# Reading substitutions in a minibinder against a BFN domain protein

The target is a bacterial BFN domain-containing protein.

Target sequence: MIEMNLGGLGFDPKNMSPIILLKDEEERNFLPIWIGMFEAAAIAMELQDFKPPRPMTHDLLVKTIETLNGKIKKIIINEIVENTFYAVIEIETPAKKIIKIDSRPSDAVAVSVRVKAPIFVNESVMMKAKMVNAEKDEEETKNFKDFIDDINPEDFQKYIDKH

Starting binder sequence: GEKVRNEAFKIGAKALFFILAVLGKTLDDIDITVYVFLEPADKETNTYVYIFEVKLKDTGRKYIIGVGVEDKSEAALNQ

Predicted complex (target, then binder):
């Protein structure tokens, strides 16, 4: 298992689909996972420390586990089958037994951010998934900033075109 | 190549300005970092991925724009 961190929450701009990005400690390996809008909102609310007046679904889930005296220990992205990612939530019972609950990665991450549980990815997933290596690139950062600065107001309208 | 970068920058800029509008922010409110992928994310389609990390200066919150661009000039070589 490789420990990974939630590197960000964002969009696929082609279809406005939400994405979570997991990255390793060295920030060299990235795992993008497309998720649902409700789960993305649950993650975003917690990351922004937004406190809704009533508990949302993932708040209720955590509260239920804790009220039954379970301790959420970690989540694991444990398998990929036909481009579908699978996760487990590991819960320690009062008897110190480990229970593994099948979960979508999006729900598991929403729980993880709430209780600050570590996120792991199985090496089999790392090998099968489209993991990507990336580095910060100061030259391309400058090139992008220059690109934005050169946008003509007329061309800008095309970039924000309603379709 | 340069063609792939220009395509990624156009798409990334659209997404960036959308995010700024949603957040009520301007370019002056953010720091941008570009991550460059060292190899194609999908060798069959020769797809390269650019990551545009948007960091709010006031909160340090980070938002991610991921752009995949197919380099068709090299796709014919990967048959």
């Amino acid at each position: 298992m490789i420990e990974m961190n939630l590197g960000g929450l964002g969009f696929d701009p082609k279809n406005m689909s939400p994405i979570i990005l997991l990255k390793d400690e060295e920030e060299r390996n990235f795992l993008p996972i497309w998720i649902g809008m409700f789960e993305a909102a649950a993650i975003a609310m917690e990351l922004q420390d937004f406190k809704p007046p009533r508990p949302m679904t993932h708040d209720l889930l955590v509260k239920t586990i804790e009220t039954l005296n379970g301790k959420i220990k970690k989540i694991i992205i444990n398998e990929i089958v036909e481009n579908t990612f699978y996760a487990v939530i590991e819960i320690e019972t009062p008897a110190k037994k480990i229970i593994k609950i099948d979960s979508r990665p999006s729900d598991a991450v929403a729980v993880s951010v709430r209780v600050k549980a570590p996120i792991f990815v199985n090496e089999s997933v790392m090998m099968k998934a489209k993991m990507v290596n990336a580095e910060k690139d100061e030259e391309e950062t400058k090139n992008f900033k220059d690109f934005i600065d050169d946008i003509n107001p007329e061309d800008f309208q095309k970039y924000i075109d309603k379709h | 190549g340069e063609k792939v970068r220009n395509e990624a920058f156009k798409i990334g800029a659209k997404a960036l300005f959308f995010i700024l509008a949603v957040l009520g922010k301007t370019l002056d409110d953010i720091d941008i970092t570009v991550y460059v992928f060292l190899e194609p994310a999908d060798k069959e389609t020769n797809t390269y991925v650019y990551i545009f990390e948007v960091k709010l200066k006031d909160t340090g919150r980070k938002y991610i724009i991921g752009v995949g661009v197919e380099d068709k000039s090299e796709a014919a070589l990967n048959q």

All structures and binding outcomes here are computed predictions, not laboratory measurements.

## 1. A41→L

Each step is compared with the reference, the best design so far. For now that is the starting binder, which has no reliable placement on the target, so the contacts of its loop residue A41 are unknown. Would A41→L disrupt binding?

Prediction: No, binding looks undisturbed. Leucine only grazes target W34, K130 and V132, probably too lightly to anchor the binder. The reference stays.

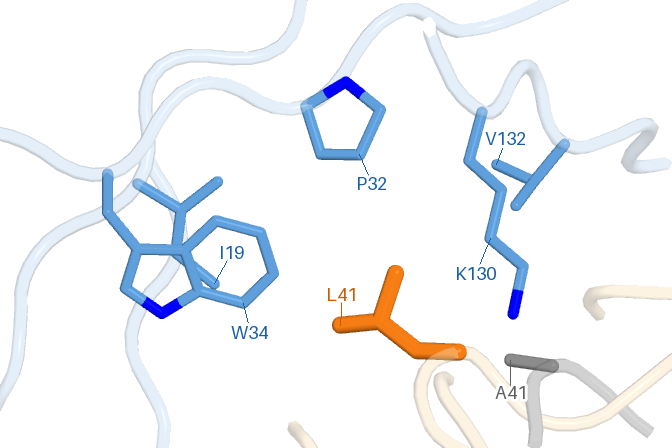
A41→L, with the old side chain in gray, the new one in orange, and target I19, P32, W34, K130 and V132 in blue. Only one of the repeated predictions is pictured each time, with dashes for its possible hydrogen bonds; a bond that most other predictions lack is treated as absent in the text.

## 2. A41→K/K62→P

Binder K62 lies in strand 3, and its contacts are as uncertain as those of A41. Suppose A41→K/K62→P were present. Would this become a poorer binder?

Prediction: No, a better one, and both substitutions are carried forward. Neither new residue touches the target consistently, so contacts do not explain the gain, and neither can be credited alone.

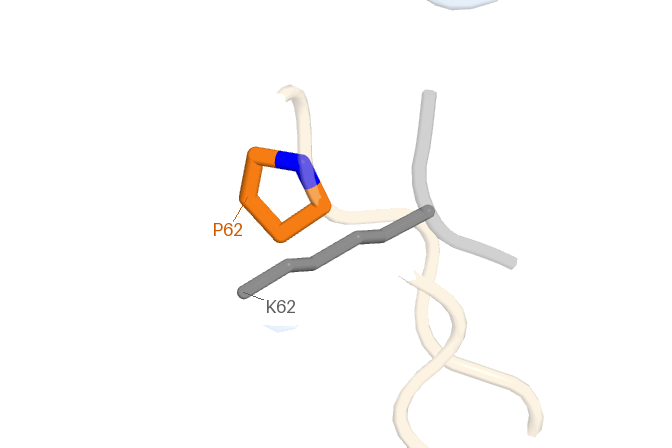
K62→P, with no target residue near enough to be drawn.

## 3. F37→P

In binder strand 1, F37 rests against target N133 and A134. In what direction, if any, would F37→P move binding?

Prediction: Upward, and P37 joins the reference. Proline hardly meets those residues, but binder V36 and L38 gain backbone hydrogen bonds with target E135 and N133, and V36 also contacts target D137. Removing the aromatic ring may let the two backbones pair, outweighing the loss of a backbone bond between binder G66 and target F11.

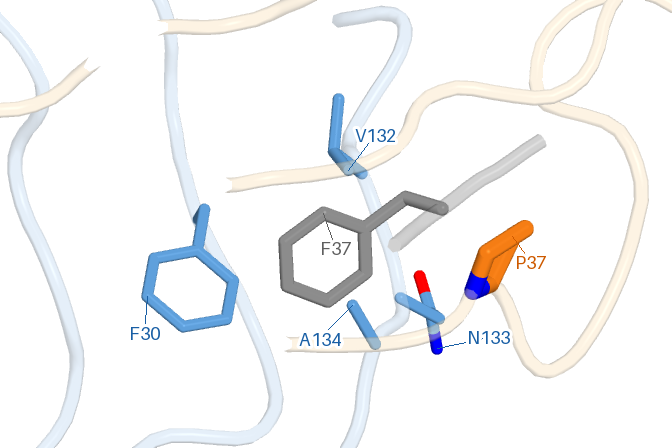
F37→P beside target F30, V132, N133 and A134.

## 4. G66→L

G66, in binder strand 3, only brushes target F11, D12 and P13. Would swapping the reference for the G66→L variant improve binding?

Prediction: Yes, a large improvement, and L66 is kept. Leucine packs against target I19 and W34. Binder L66 and I64 both gain backbone hydrogen bonds with target F11, and binder I65 meets target P13, although binder E53 loses its salt bridge to target K23. Leucine likely covers a hydrophobic patch that glycine leaves bare while steadying the strand for pairing.

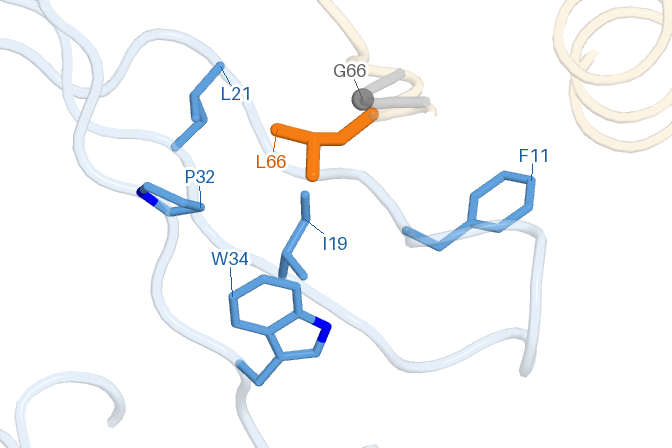
G66→L among target F11, I19, L21, P32 and W34.

## 5. R5→K/V34→K

R5, in binder helix 1, forms a salt bridge with target E140. V34, in binder strand 1, sits against target E140, T141 and F144, and its backbone hydrogen-bonds to D137 and T141. Does R5→K/V34→K represent an improvement in binding?

Prediction: No, a large regression, so the reference stands. K5 retains the salt bridge, but K34 only skims target E27 and T141. The binder shifts, and its A13 leaves target F144 and F147. A long, charged side chain in valine's snug site is the likelier cause, though neither substitution is tested alone.

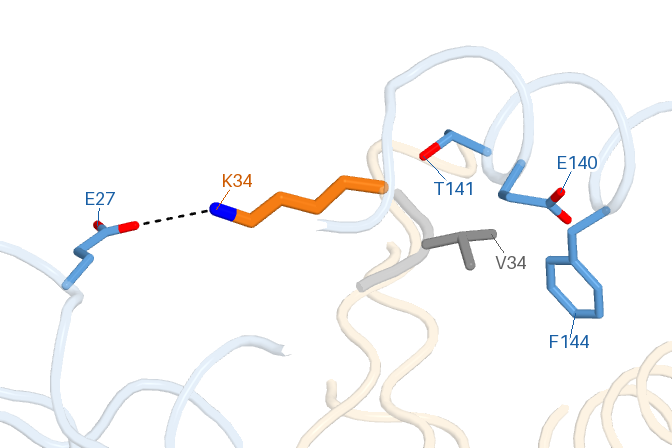
V34→K near target E27, E140, T141 and F144.

## 6. Y35→E

Y35, in binder strand 1, hydrogen-bonds to target E27 and lies against F30, E135 and K136. Would Y35→E disrupt binding?

Prediction: Yes, severely, and Y35 stays. Of those partners, glutamate keeps only target K136. The loss probably reflects both the missing tyrosine contacts and a negative charge placed near the acidic target residues E27 and E135.

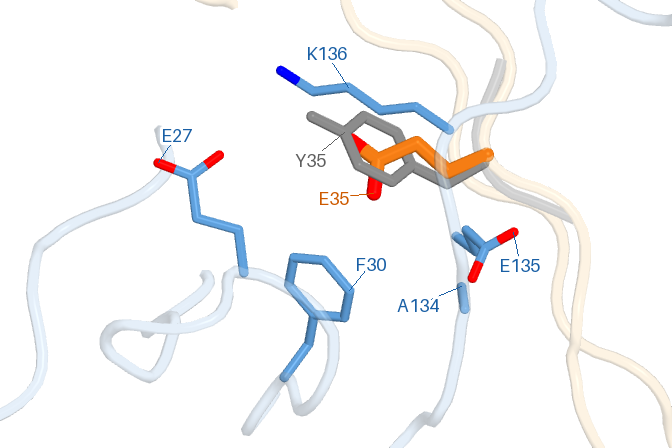
Y35→E with target E27, F30, A134, E135 and K136.

## 7. V49→F/I64→M

V49, in binder strand 2, touches target V132. I64, in binder strand 3, contacts target G7, G8 and L21 and pairs its backbone with L9 and F11. Suppose V49→F/I64→M were present. Would this become a poorer binder?

Prediction: No, about as good as before, and the reference is unchanged. F49 still meets target V132, and M64 keeps every partner except target G8. Both hydrophobic replacements seem to do much the same job as the originals.

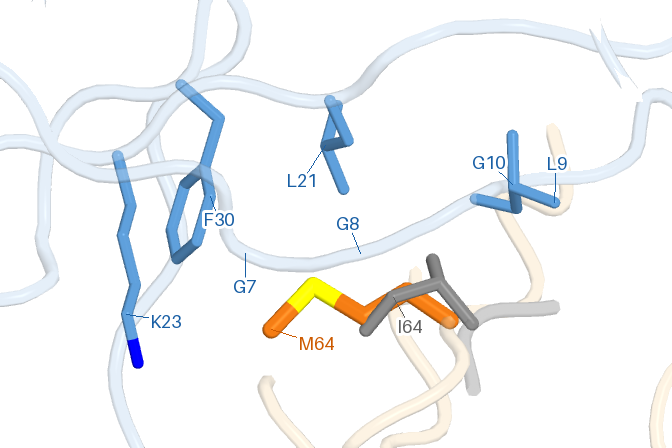
I64→M alongside target G7 to G10, L21, K23 and F30.

## 8. Y35→R

Binder Y35 offers its hydroxyl to target E27 and packs against F30, E135 and K136. In what direction, if any, would Y35→R move binding?

Prediction: No direction; it stays about level, and tyrosine is retained. Arginine keeps contact with target F30 and forms salt bridges with E27 and D137, though it approaches the positive K23. Binder V34 loses its backbone bond to target D137 while binder V36 gains one. Unlike glutamate, both tyrosine and arginine reach target F30 and complement E27, which may be what this site requires.

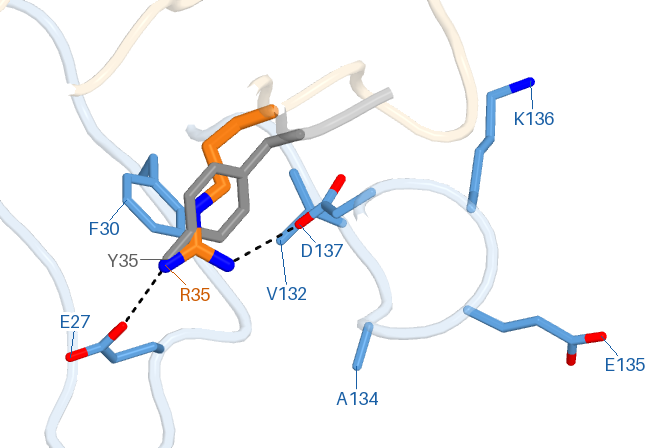
Y35→R facing target E27, F30, V132 and A134 to D137.

## 9. I64→S

The side chain of binder I64 covers target G7, G8 and L21. Would swapping the reference for the I64→S variant improve binding?

Prediction: No, it is a lateral change and is not kept. Serine gives up that packing but hydrogen-bonds to the backbone of target G7, and the pairing with L9 and F11 survives. Binder L66 picks up target L21, and binder E53 forms a salt bridge with target K23. With methionine also tolerated, position 64 appears to contribute mainly through its backbone.

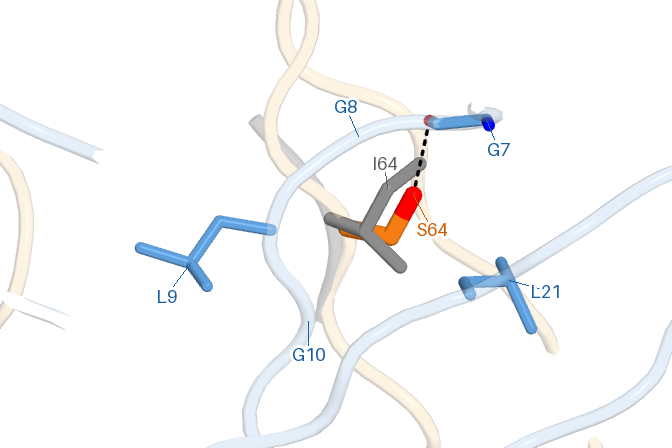
I64→S next to target G7 to G10 and L21.

## 10. R61→I

R61, in binder strand 3, leans on target L47 and hydrogen-bonds to its backbone. Does R61→I represent an improvement in binding?

Prediction: Yes, an improvement, and this variant becomes the reference. Isoleucine loses the hydrogen bond but fits against both target L47 and Q48. Its branched, nonpolar side chain suits a strand and may pack here at less cost than a flexible, charged arginine.

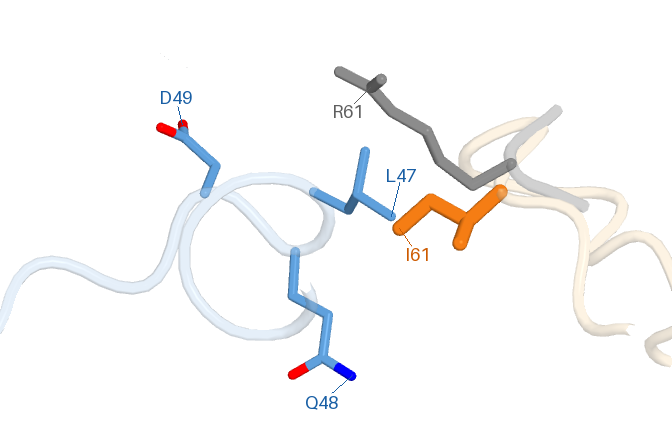
R61→I beside target L47, Q48 and D49.

## 11. L16→V/F17→Y

In binder helix 1, L16 contacts target F144 and I148, while F17 contacts target I148 and F156. Would L16→V/F17→Y disrupt binding?

Prediction: No, binding looks much the same, and neither substitution is adopted. Both positions keep their partners, and Y17 adds a hydrogen bond to the backbone of target I148. These conservative changes probably preserve the hydrophobic face, although opposing effects could be cancelling.

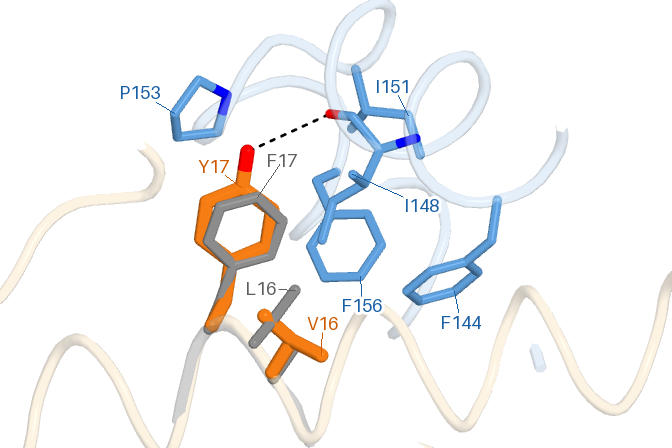
L16→V/F17→Y with target F144, I148, I151, P153 and F156.

## 12. K10→E/L38→K

K10, in binder helix 1, scarcely reaches target F147. Binder loop residue L38 lies along target N133, A134 and E135, with a backbone hydrogen bond to N133. Suppose K10→E/L38→K were present. Would this become a poorer binder?

Prediction: No, about equally good, so the reference holds. E10 remains peripheral, grazing target F147 and Y159. K38 keeps the backbone bond and adds a salt bridge to target E135, which may be worth little because water competes for both charges.

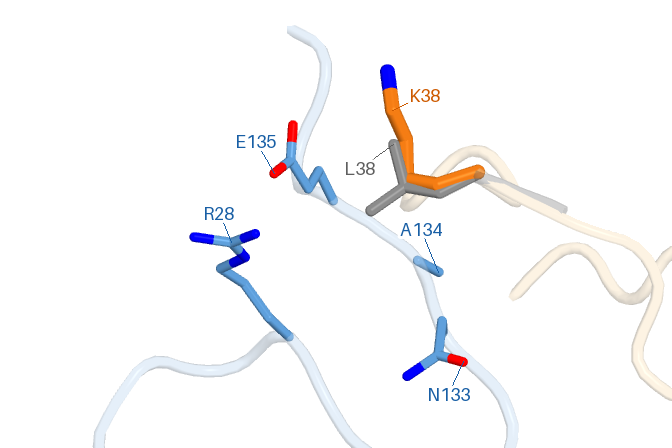
L38→K near target R28, N133, A134 and E135.

## 13. I32→E/T33→H

In binder strand 1, I32 packs against target F144, and T33 against target K136. In what direction, if any, would I32→E/T33→H move binding?

Prediction: Sharply downward, and the pair is dropped. E32 makes only faint contact with target K145, while H33 meets target F144 and K145. Binder A13 and L16 both lose target F144, and binder V34 loses its backbone bond to target D137. Replacing isoleucine with a charge plausibly unsettles the hydrophobic cluster, but the histidine may share the blame.

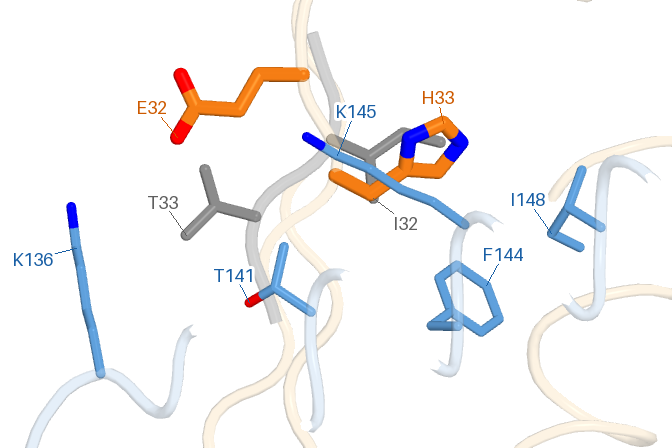
I32→E/T33→H among target K136, T141, F144, K145 and I148.

## 14. K41→I

In the current reference, binder loop residue K41 rests on target K130 and V132. Would swapping the reference for the K41→I variant improve binding?

Prediction: No, it is a sideways move, and K41 remains. Isoleucine touches target K130 and M131, trading one neighbor for another. Together with step 1, this suggests that a branched hydrophobic side chain offers no particular advantage here.

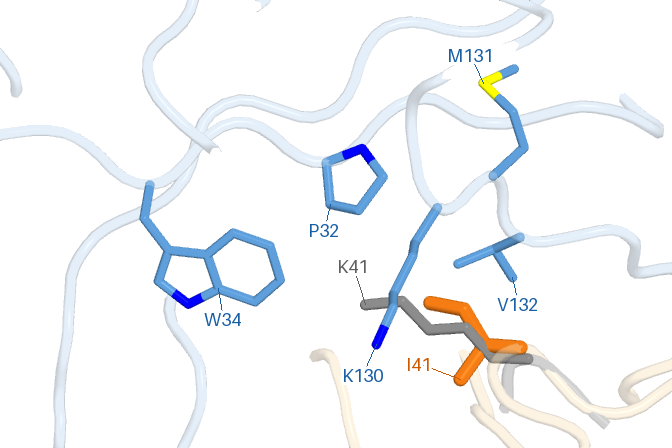
K41→I with target P32, W34, K130, M131 and V132.

## 15. P37→H

P37, in binder strand 1, has only glancing contact with target N133 and A134. Does P37→H represent an improvement in binding?

Prediction: No, a regression, and proline stays. Histidine packs against target V132 and N133 and hydrogen-bonds to the N133 backbone. However, binder L38 loses its packing against target N133 and A134, and binder E39 also leaves N133. As with phenylalanine, a bulky ring here seems to make its own contacts at its neighbors' expense.

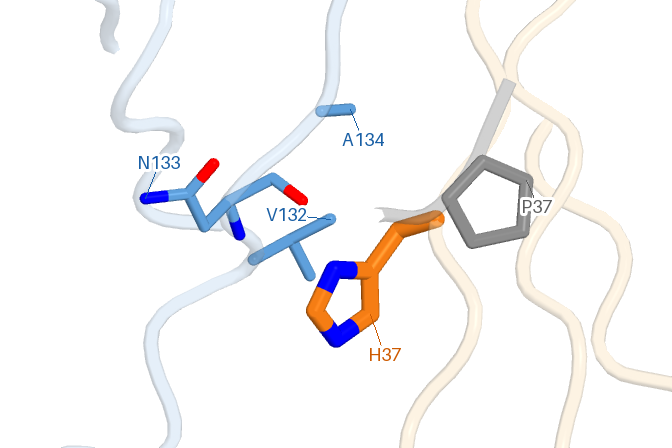
P37→H beside target V132, N133 and A134.

## 16. V49→F

Binder V49, which touches target V132 from strand 2, now changes by itself. Would V49→F disrupt binding?

Prediction: No, binding appears unaffected, and the reference keeps valine. Phenylalanine contacts the same target residue, and binder K41 gains a hydrogen bond to the backbone of target K130. As in step 7, the larger ring finds no new partner, which may explain why it adds nothing.

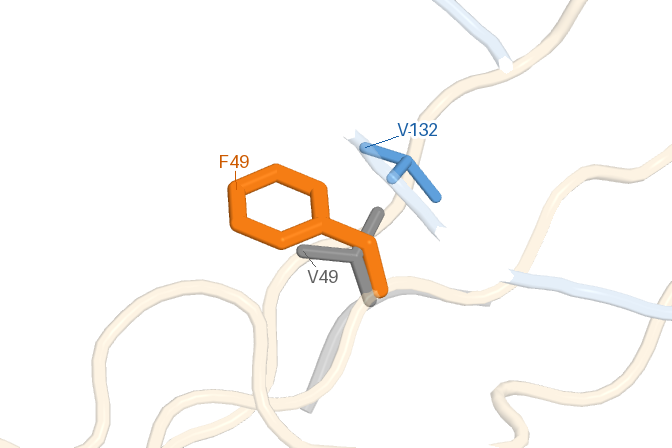
V49→F next to target V132.

## 17. K14→N/V36→R

K14, in binder helix 1, lies against target F156 and I160. V36, in binder strand 1, contacts target D137 and E140 and pairs its backbone with E135. Suppose K14→N/V36→R were present. Would this become a poorer binder?

Prediction: No, about as good as before, and the reference is retained. N14 contacts target Y159 instead. R36 preserves the backbone pairing and adds salt bridges to target E135 and D137. Either these bridges contribute little or the change at binder position 14 offsets them.

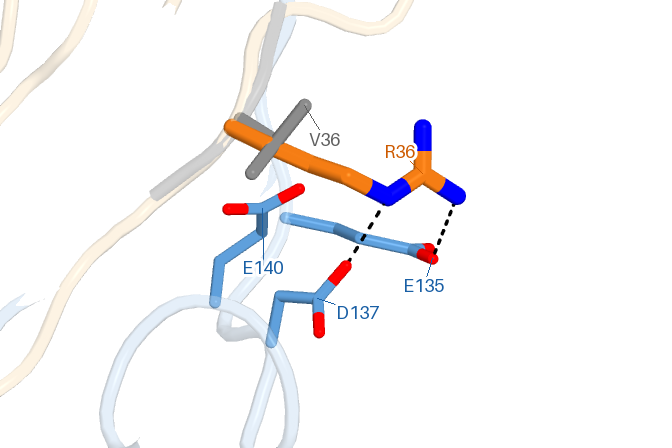
V36→R facing target E135, D137 and E140.

## What the target wants from a binder

The best design of the series carries F37→P/A41→K/R61→I/K62→P/G66→L. It is predicted to bind far better than the starting binder, with a confidently modelled interface.

Final binder sequence: GEKVRNEAFKIGAKALFFILAVLGKTLDDIDITVYVPLEPKDKETNTYVYIFEVKLKDTGIPYIILVGVEDKSEAALNQ

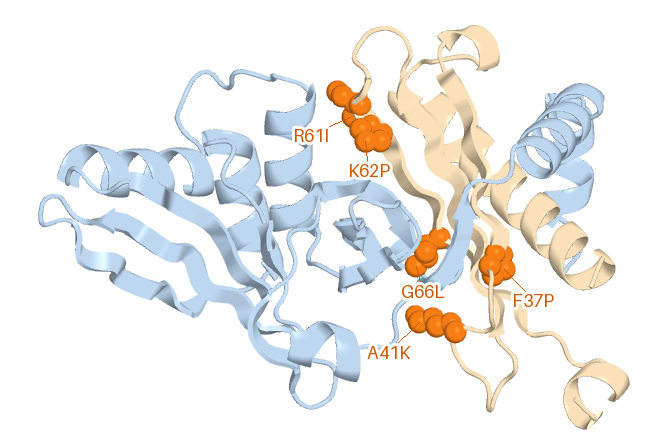
The whole final complex, with the target in pale blue, the binder in pale orange and the side chains that differ from the start as orange spheres.

The predictions favor backbone pairing along two stretches of the target. Binder positions 64 and 66 pair with target L9 and F11, while binder positions 34, 36 and 38 pair with target D137, E135 and N133. Side chains at 36, 38 and 64 appear to have some freedom while that pairing holds.

Hydrophobic packing supports these strands. The favored binder has leucine at 66 against target I19, P32 and W34, and isoleucine at 61 against target L47 and Q48. It also keeps a nonpolar cluster, including its A13, L16, I32 and V34, around target F144. Binder position 35 suits a side chain that reaches target F30 and bonds with E27, as tyrosine and arginine do. At binder position 37, compact proline is preferred.

The predictions argue against glycine at binder position 66, glutamate at 35 and aromatic rings at 37. Charges at 32 and 34 also look harmful, though that evidence comes from paired substitutions. Variants with extra salt bridges from 35, 36 or 38 show no predicted gain, so a new contact is best judged together with what happens to the pairing and packing around it.